Nanobody design against an HTH luxR-type domain-containing protein

The target was an HTH luxR-type domain-containing protein from Desulfuromonadales.

Target sequence: MSVNLVIFGRTYLFAEGLARLLSDSVNYQIVGIACDDDDMKALLRKNNIDIVVTDHPECCSLLEAVLGTGHPKILLLSDNDKNPLLYDELKEMISKGLAGIMPKMGDSQLLKKAILKLQSGEFWIDHKTIGSILTNFNQEQKKISLTKKEKEILKYVCSGESNKSIAEKLFISEQTVKSHCNHLFKKFGVPNRMKLAIIAAKFTATSTHKSNLSTNGQLQ

Starting nanobody, numbered sequentially along the chain: QVKLQESGGGLVQPGESLTLSCAVSVRSFILLNFGWYRQAPGKQREMVASITLNGITNYLDSVKGRFTVSRDNTKNTVKLQMNSLKPEDTAIYYCNAQSLNVREEGDYWGQGTQVTVSS

In silico complex, binder last:
Amino acid sequence: MSVNLVIFGRTYLFAEGLARLLSDSVNYQIVGIACDDDDMKALLRKNNIDIVVTDHPECCSLLEAVLGTGHPKILLLSDNDKNPLLYDELKEMISKGLAGIMPKMGDSQLLKKAILKLQSGEFWIDHKTIGSILTNFNQEQKKISLTKKEKEILKYVCSGESNKSIAEKLFISEQTVKSHCNHLFKKFGVPNRMKLAIIAAKFTATSTHKSNLSTNGQLQ
Amino acid sequence: QVKLQESGGGLVQPGESLTLSCAVSVRSFILLNFGWYRQAPGKQREMVASITLNGITNYLDSVKGRFTVSRDNTKNTVKLQMNSLKPEDTAIYYCNAQSLNVREEGDYWGQGTQVTVSS
């Protein structure tokens, strides 16, 4: 049974190459390619689309904003080796219609298999990606203990401060800030500063107690 | 950008076969779906056959089983094999292409080739 597929790529070279790679099957048909939000919106208006194959991580949010909850299934091609997904990132993407994820540099036959699984209504997540997510989930279940210095650095990372700025504010060397950041990467199981900033926002919010004492009659 | 040139038309007897060919002049990165259309005198242009990038075909009901559309990406050609031709198949036949890249808007059309099936 044939389904309508769109490729939403960061570059036309990648999207065109992927389209040609996927053109040897009659089980699905490629109805268009796009590389920016406006072009993707144009395809959504003109076509009945079943599956979007994308290396745009923002695709889930875009489709939800344009089409709501009834939008096409999304297969994400990810640079997971260099930028592994956090559990909460995956949860948010799934809540916004992500139906599969695989490495961007993966096997072409595996990609075709993933598309067929999405056609049948299955979720598809490759072995390496699910392993990384389970590792991050187990770490989130464990208590993470931070030193006073690490908590201070994490707050500034969440604010978008550079290592140089943090060093100035804490009266320590830039190299010392970098060393603390590397320890934080290991403690949170994240590969880089961007992922650390994401989890820093959640860690800060989790440590903040908010009381909704409407049953006690106090105005909040 | 995309240029299409049809060939292979002509005069034939009922029951005979013809192969139409469409030579496609295109940049290597343009992804195309193709169609064959026909227009008989005094009639509207109608889609006869189509073939997508993935090779999925559709046919007008009156030509199903008699006509076969195909594409050869290595030769940049699209063909329409027309078997068991009937006088009602007499028309100018046009090759059509549509880009899959949203920034390449619009259809591309050939100049047409005459097919005449004697009555």
């Amino acid at each position: 049974m044939s389904v309508n597929l769109v490729i939403f790529g960061r570059t036309y070279l990648f999207a065109e190459g992927l389209a040609r790679l996927l053109s040897d099957s009659v089980n699905y048909q490629i109805v268009g390619i796009a590389c920016d939000d406006d072009d993707m919106k144009a395809l959504l208006r003109k076509n009945n689309i079943d599956i979007v194959v994308t290396d745009h991580p923002e695709c889930c949010s875009l489709l939800e904003a344009v089409l709501g909850t009834g939008h096409p299934k999304i297969l994400l091609l990810s640079d997971n080796d260099k930028n592994p997904l956090l559990y909460d990132e995956l949860k948010e993407m799934i809540s916004k219609g992500l139906a599969g994820i695989m490495p961007k540099m993966g096997d072409s036959q595996l990609l075709k298999k993933a598309i067929l699984k999405l056609q049948s209504g299955e979720f598809w997540i490759d072995h390496k990606t699910i392993g990384s997510i389970l590792t991050n989930f187990n770490q989130e279940q464990k208590k993470i203990s931070l030193t006073k210095k690490e908590k201070e650095i994490l707050k500034y990372v969440c604010s978008g401060e550079s290592n140089k700025s943090i060093a100035e504010k804490l009266f320590i060397s830039e190299q010392t800030v970098k060393s603390h950041c590397n320890h934080l990467f290991k403690k949170f199981g994240v590969p880089n500063r961007m992922k650390l900033a994401i989890i820093a926002a959640k860690f800060t919010a989790t440590s903040t107690h908010k009381s909704n004492l409407s049953t006690n009659g106090q105005l909040q | 950008q995309v240029k299409l040139q049809e060939s292979g038309g002509g005069l034939v007897q009922p029951g005979e076969s013809l192969t139409l060919s469409c030579a496609v002049s295109v940049r290597s990165f343009i992804l195309l779906n193709f169609g064959w259309y026909r227009q008989a005198p005094g009639k509207q242009r109608e889609m006869v056959a189509s073939i997508t990038l993935n090779g999925i075909t559709n046919y007008l009901d009156s030509v199903k089983g008699r006509f076969t559309v195909s594409r050869d990406n290595t030769k940049n050609t699209v063909k329409l094999q027309m078997n068991s031709l009937k006088p009602e198949d007499t028309a100018i036949y046009y090759c059509n292409a549509q880009s899959l890249n949203v920034r390449e808007e619009g259809d591309y059309w050939g100049q047409g080739t005459q097919v005449t099936v004697s009555s």

All structures and binding outcomes here were computed, and none was measured.

Round 1 made I30E in CDR1 and L53S in CDR2. Against the reference (the best design so far, here the start), the variant roughly tied on predicted affinity. Binder I30 had hydrogen-bonded to target R20 through its backbone, whereas E30 formed a salt bridge with it. L53 had packed on target A19 and S23, but the small serine only grazed the surface. A gain in charge pairing may have offset lost packing. Neither edit was kept.

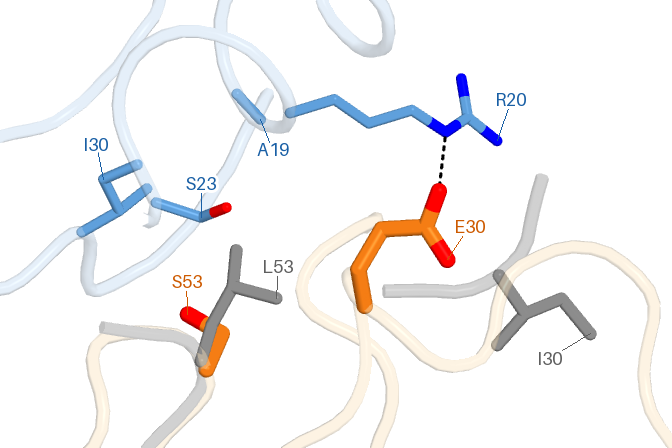
I30E and L53S near target A19, R20, S23 and I30, with old side chains gray, new ones orange and target residues blue. Only one of the repeated predictions is pictured each time, with dashes for its possible hydrogen bonds; a bond that most other predictions lack is treated as absent in the text.

Round 2 made T52Y and N54G in CDR2. With these, predicted binding came out far weaker than for the reference. No reliable pose emerged. N54 had hydrogen-bonded to the target backbone at L22, S25, Y28 and I30, which glycine has no side chain to do. Tyrosine may also have crowded target Q29, which T52 had only brushed.

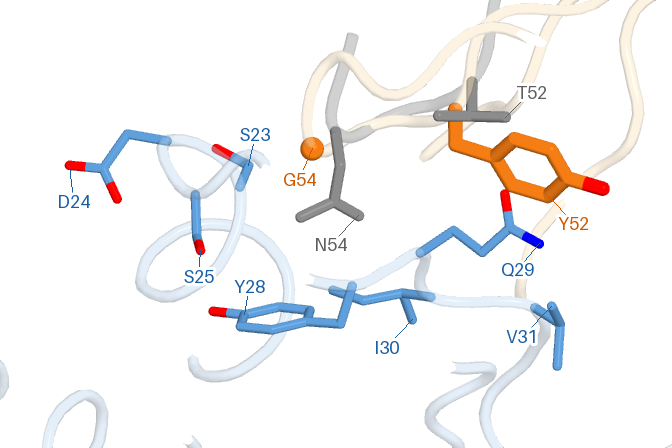
T52Y and N54G near target S23, S25, Y28, Q29 and I30.

Round 3 changed F29Y in CDR1 and V102A in CDR3. The binder's predicted hold on the target tightened. F29 had packed on target E16, while Y29 found no steady partner. A102 kept valine's packing on target D39 and L43 and added a backbone-to-backbone hydrogen bond with I33, perhaps because the smaller side chain let the loop settle closer. Although binder residues 30 and 31 lost contact with target R20, this became the reference.

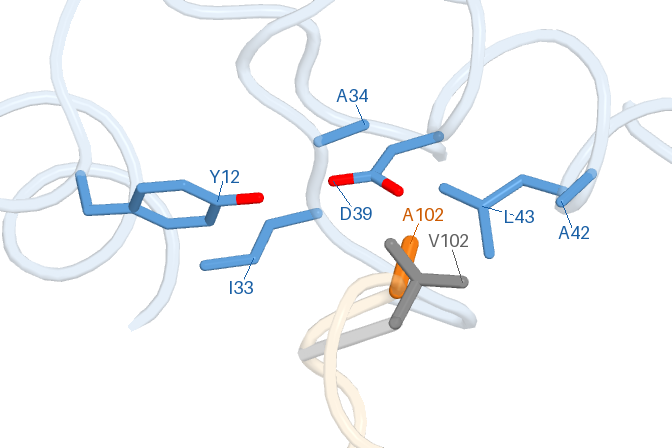
V102A near target I33, D39 and L43.

Round 4 made I30F and A102L. The variant lost to the reference on predicted affinity. Binder I30 had no steady contact by then, and F30 packed on target R20. L102 reached target A42 as well as D39 and L43, but the backbone bond to I33 disappeared, as did a hydrogen bond from binder N101 to target Y12. The added bulk plausibly held CDR3 away.

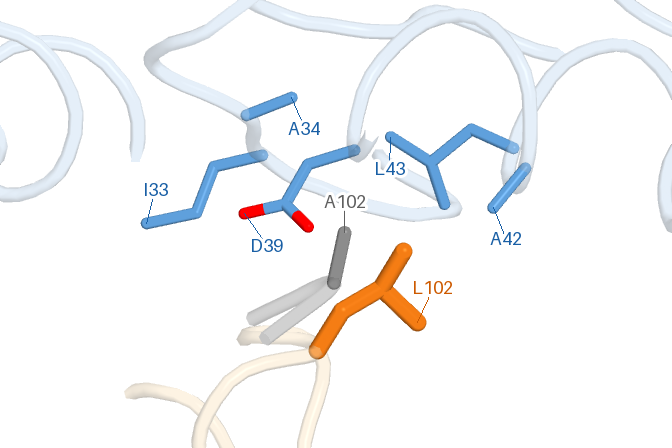
A102L near target I33, D39, A42 and L43.

Round 5 made L53E and N54D. With them, modelled binding came out far weaker, and the nanobody could not be placed with confidence. L53 had rested on target S23. Aspartate resembles asparagine in shape but lacks its hydrogen-bond-donating amide, so it probably could not replace N54 against the target backbone. Burying adjacent negative charges could have added to the cost.

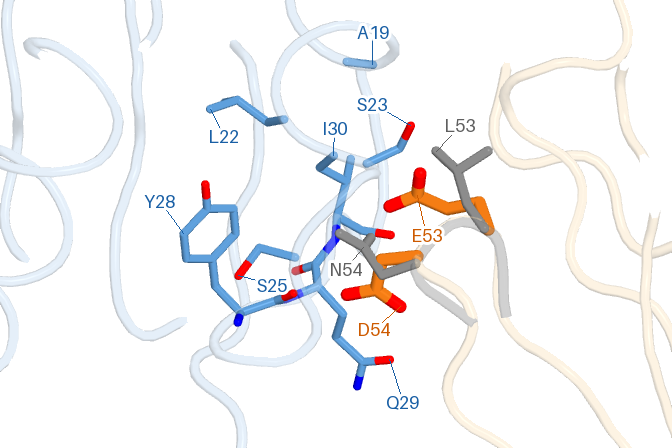
L53E and N54D laid onto the earlier design's pose, near target A19, L22, S23, S25, Y28 and I30.

Round 6 changed I56L in CDR2 and R103K in CDR3. The expected effect was a tighter hold. R103 had been left packing only on target Y12, whereas K103 also packed on D39 and formed salt bridges with D36 and D39. L56 gave up isoleucine's contact with target V26 but stayed on Q29, and binder T52 gained a hydrogen bond to Q29. Either region could have supplied the gain, and both edits entered the reference.

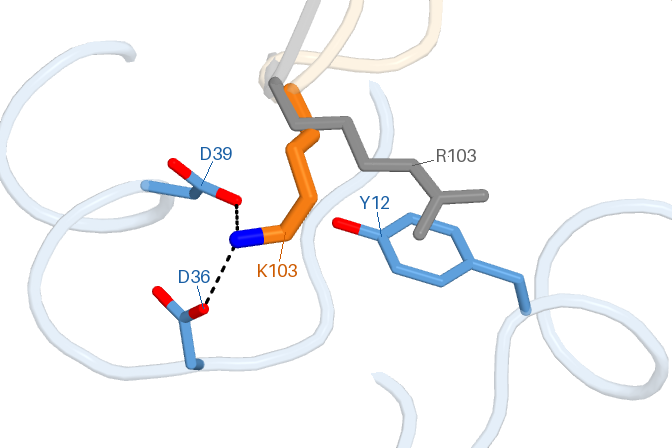
R103K near target Y12, D36 and D39.

Round 7 made Y29L and L100Y. Against the reference, the variant lost heavily on predicted affinity. It had no dependable pose. In the reference, Y29 lay on target R20, and L100 in CDR3 packed on target V31 and G32 while pairing its backbone with I33. A tyrosine ring may have been too large for that close approach, though Y29L could share the blame.

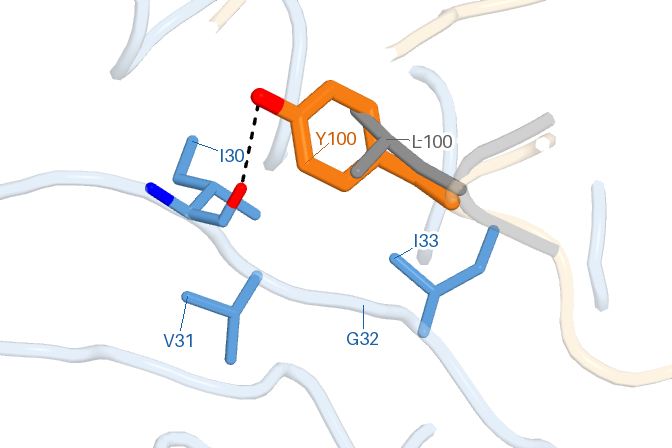
L100Y near target V31, G32 and I33.

Round 8 made the reversions L56I and A102V. With these, computed binding came out weaker than for the reference. I56 regained target V26, but the hydrogen bond from binder T52 to target Q29 went. V102 still packed on target D39 and L43 yet lost the backbone bond to I33. As in round 4, a side chain larger than alanine seemed to obstruct that bond.

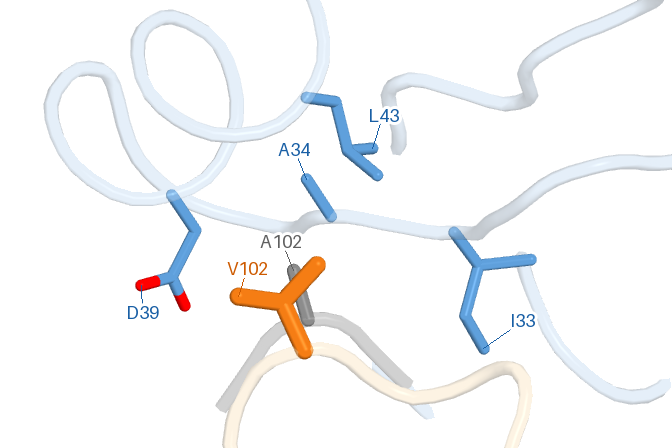
A102V near target I33, D39 and L43.

Round 9 changed L53S and K103R. The predicted hold became much looser. Serine made only glancing contact where leucine had packed on target S23. Arginine kept target Y12 but lost the salt bridges to D36 and D39, and binder T52 lost its hydrogen bond to Q29. L53S had been part of a tie in round 1, so its cost may depend on the accompanying edits.

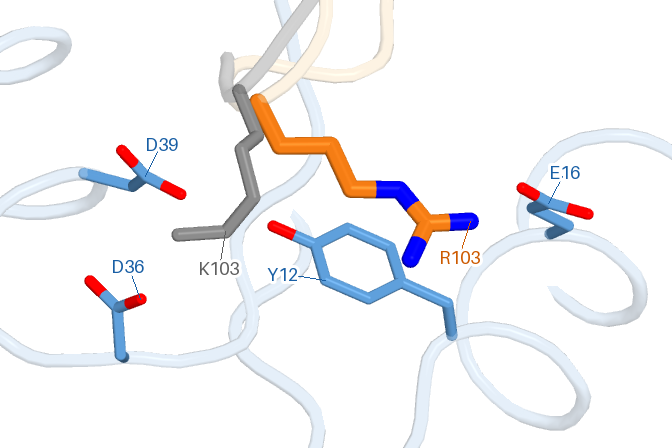
K103R near target Y12, D36 and D39.

Round 10 made S99N alone, in CDR3. The variant about tied with the reference on predicted affinity. Neither residue touched the target steadily. Elsewhere, binder E105 gained a salt bridge to target K46, while the L100 contact with target G32 and the N101 hydrogen bond to target Y12 were lost. These shifts may have cancelled, and the edit was not kept.

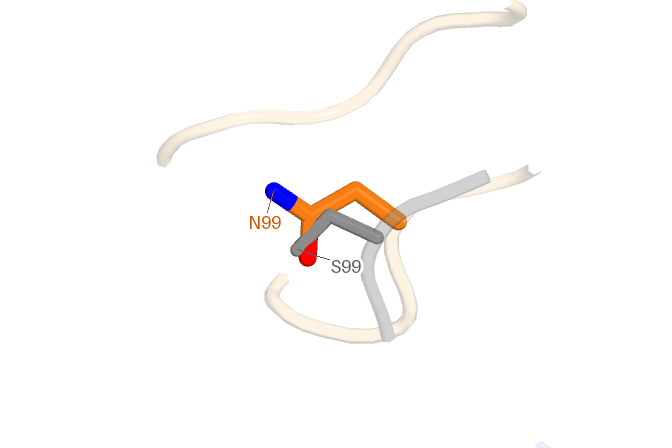
S99N, with no target residue close enough to be drawn.

Round 11 made N101H and K103L. With them, predicted binding came out weaker. H101 packed on target Y12 without asparagine's hydrogen bond. L103 touched target D39 but left Y12 and, being uncharged, could not form lysine's salt bridges. Trading polar interactions for plain packing probably suited this partly acidic patch poorly.

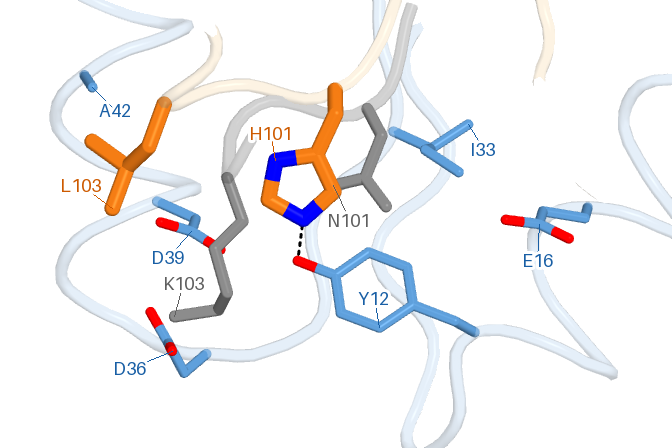
N101H and K103L near target Y12, D36 and D39.

Round 12 changed L31M and L100F. The modelled hold loosened greatly. No trustworthy pose remained to inspect. Binder L31 had packed on target E16, A19 and I33, and L100 on V31 and G32. The result echoed round 7, suggesting that aromatic rings fit badly at position 100, although neither was tried alone.

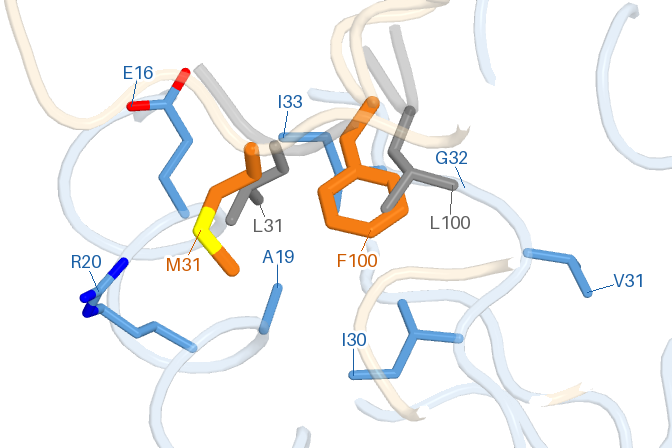
L31M and L100F near target E16, A19, V31, G32 and I33.

Round 13 made L53K and K103R. Against the reference, the variant lost by a wide margin on predicted affinity. Its placement was unresolved, so any replacement for the L53 packing on target S23 or the K103 salt bridges could not be seen. Earlier designs had docked with R103, making the charge at position 53 the likelier disruption.

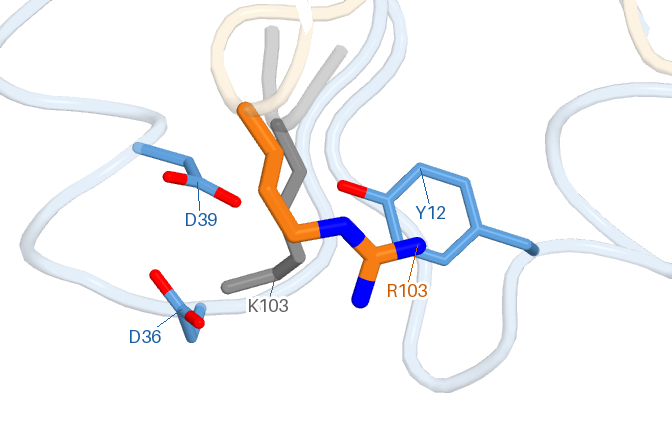
K103R near target Y12, D36 and D39.

Round 14 made L31P alone. With it, predicted binding came out stronger than for the reference. Leucine had touched target E16, A19 and I33, while proline kept only A19. Binder L53 gained packing on target I30, but K103 lost its packing and salt bridge with target D39. The contacts did not readily explain the gain; proline may have stiffened CDR1 in a useful shape. This became the reference.

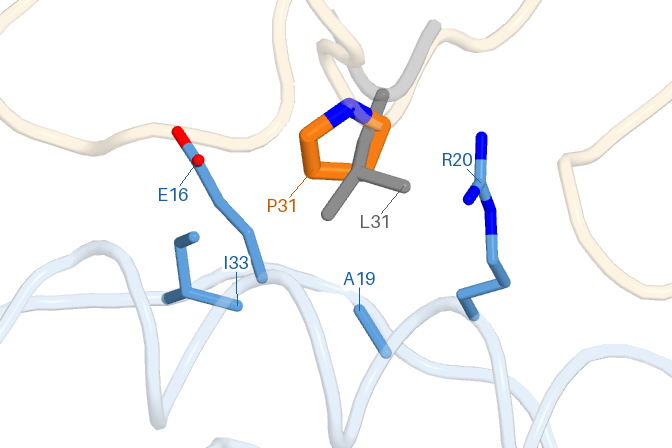
L31P near target E16, A19 and I33.

Round 15 changed P31L and T52V. The computed hold became far looser. No credible pose was found. P31 had packed on target A19, and T52 had hydrogen-bonded to Q29. Since L31 had docked in the previous reference, the collapse pointed to T52V: valine matches threonine in size but lacks the hydroxyl for that bond.

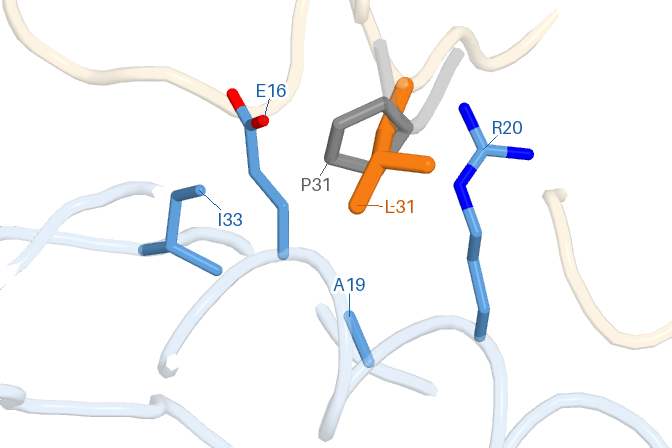
P31L near target E16, A19 and I33.

The best design came from round 14 and carried F29Y, L31P, I56L, V102A and R103K. It was predicted to bind far better than the start, with moderate confidence in the modelled interface.

Final sequence: QVKLQESGGGLVQPGESLTLSCAVSVRSYIPLNFGWYRQAPGKQREMVASITLNGLTNYLDSVKGRFTVSRDNTKNTVKLQMNSLKPEDTAIYYCNAQSLNAKEEGDYWGQGTQVTVSS

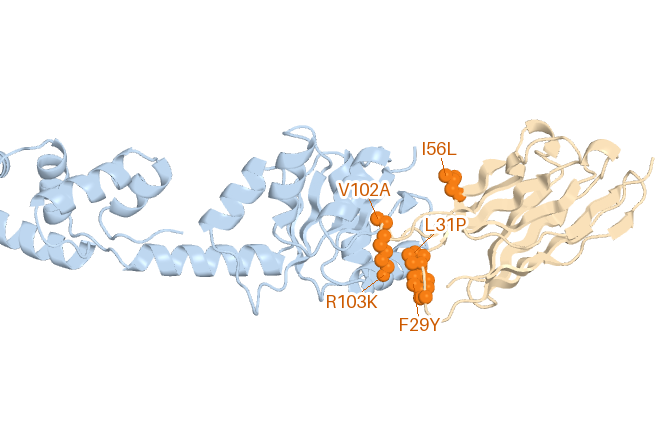
The whole final complex, with the target pale blue, the binder pale orange and side chains that differ from the start as orange spheres.

For this target, the predictions favored a binder that bonded to exposed backbone. In CDR2, that meant the N54 amide against target L22, S25, Y28 and I30, supported by nonpolar L53 on A19, S23 and I30, and by the T52 hydroxyl and L56 at Q29. In CDR3, L100 and a small A102 paired their backbones with target I33, while N101 and K103 lay on Y12. Lysine was the preferred residue at 103, although its salt bridges did not persist in the final model. In CDR1, the predictions favored proline at 31 against target A19, with Y29 resting on E16 and R20.

The predictions argued against losing the hydroxyl at binder position 52 or the amide at 54, and against charge at 53, aromatic rings at 100, bulk at 102 and an uncharged side chain at 103. Most of these cautions came from paired edits, so the individual costs remained inferences.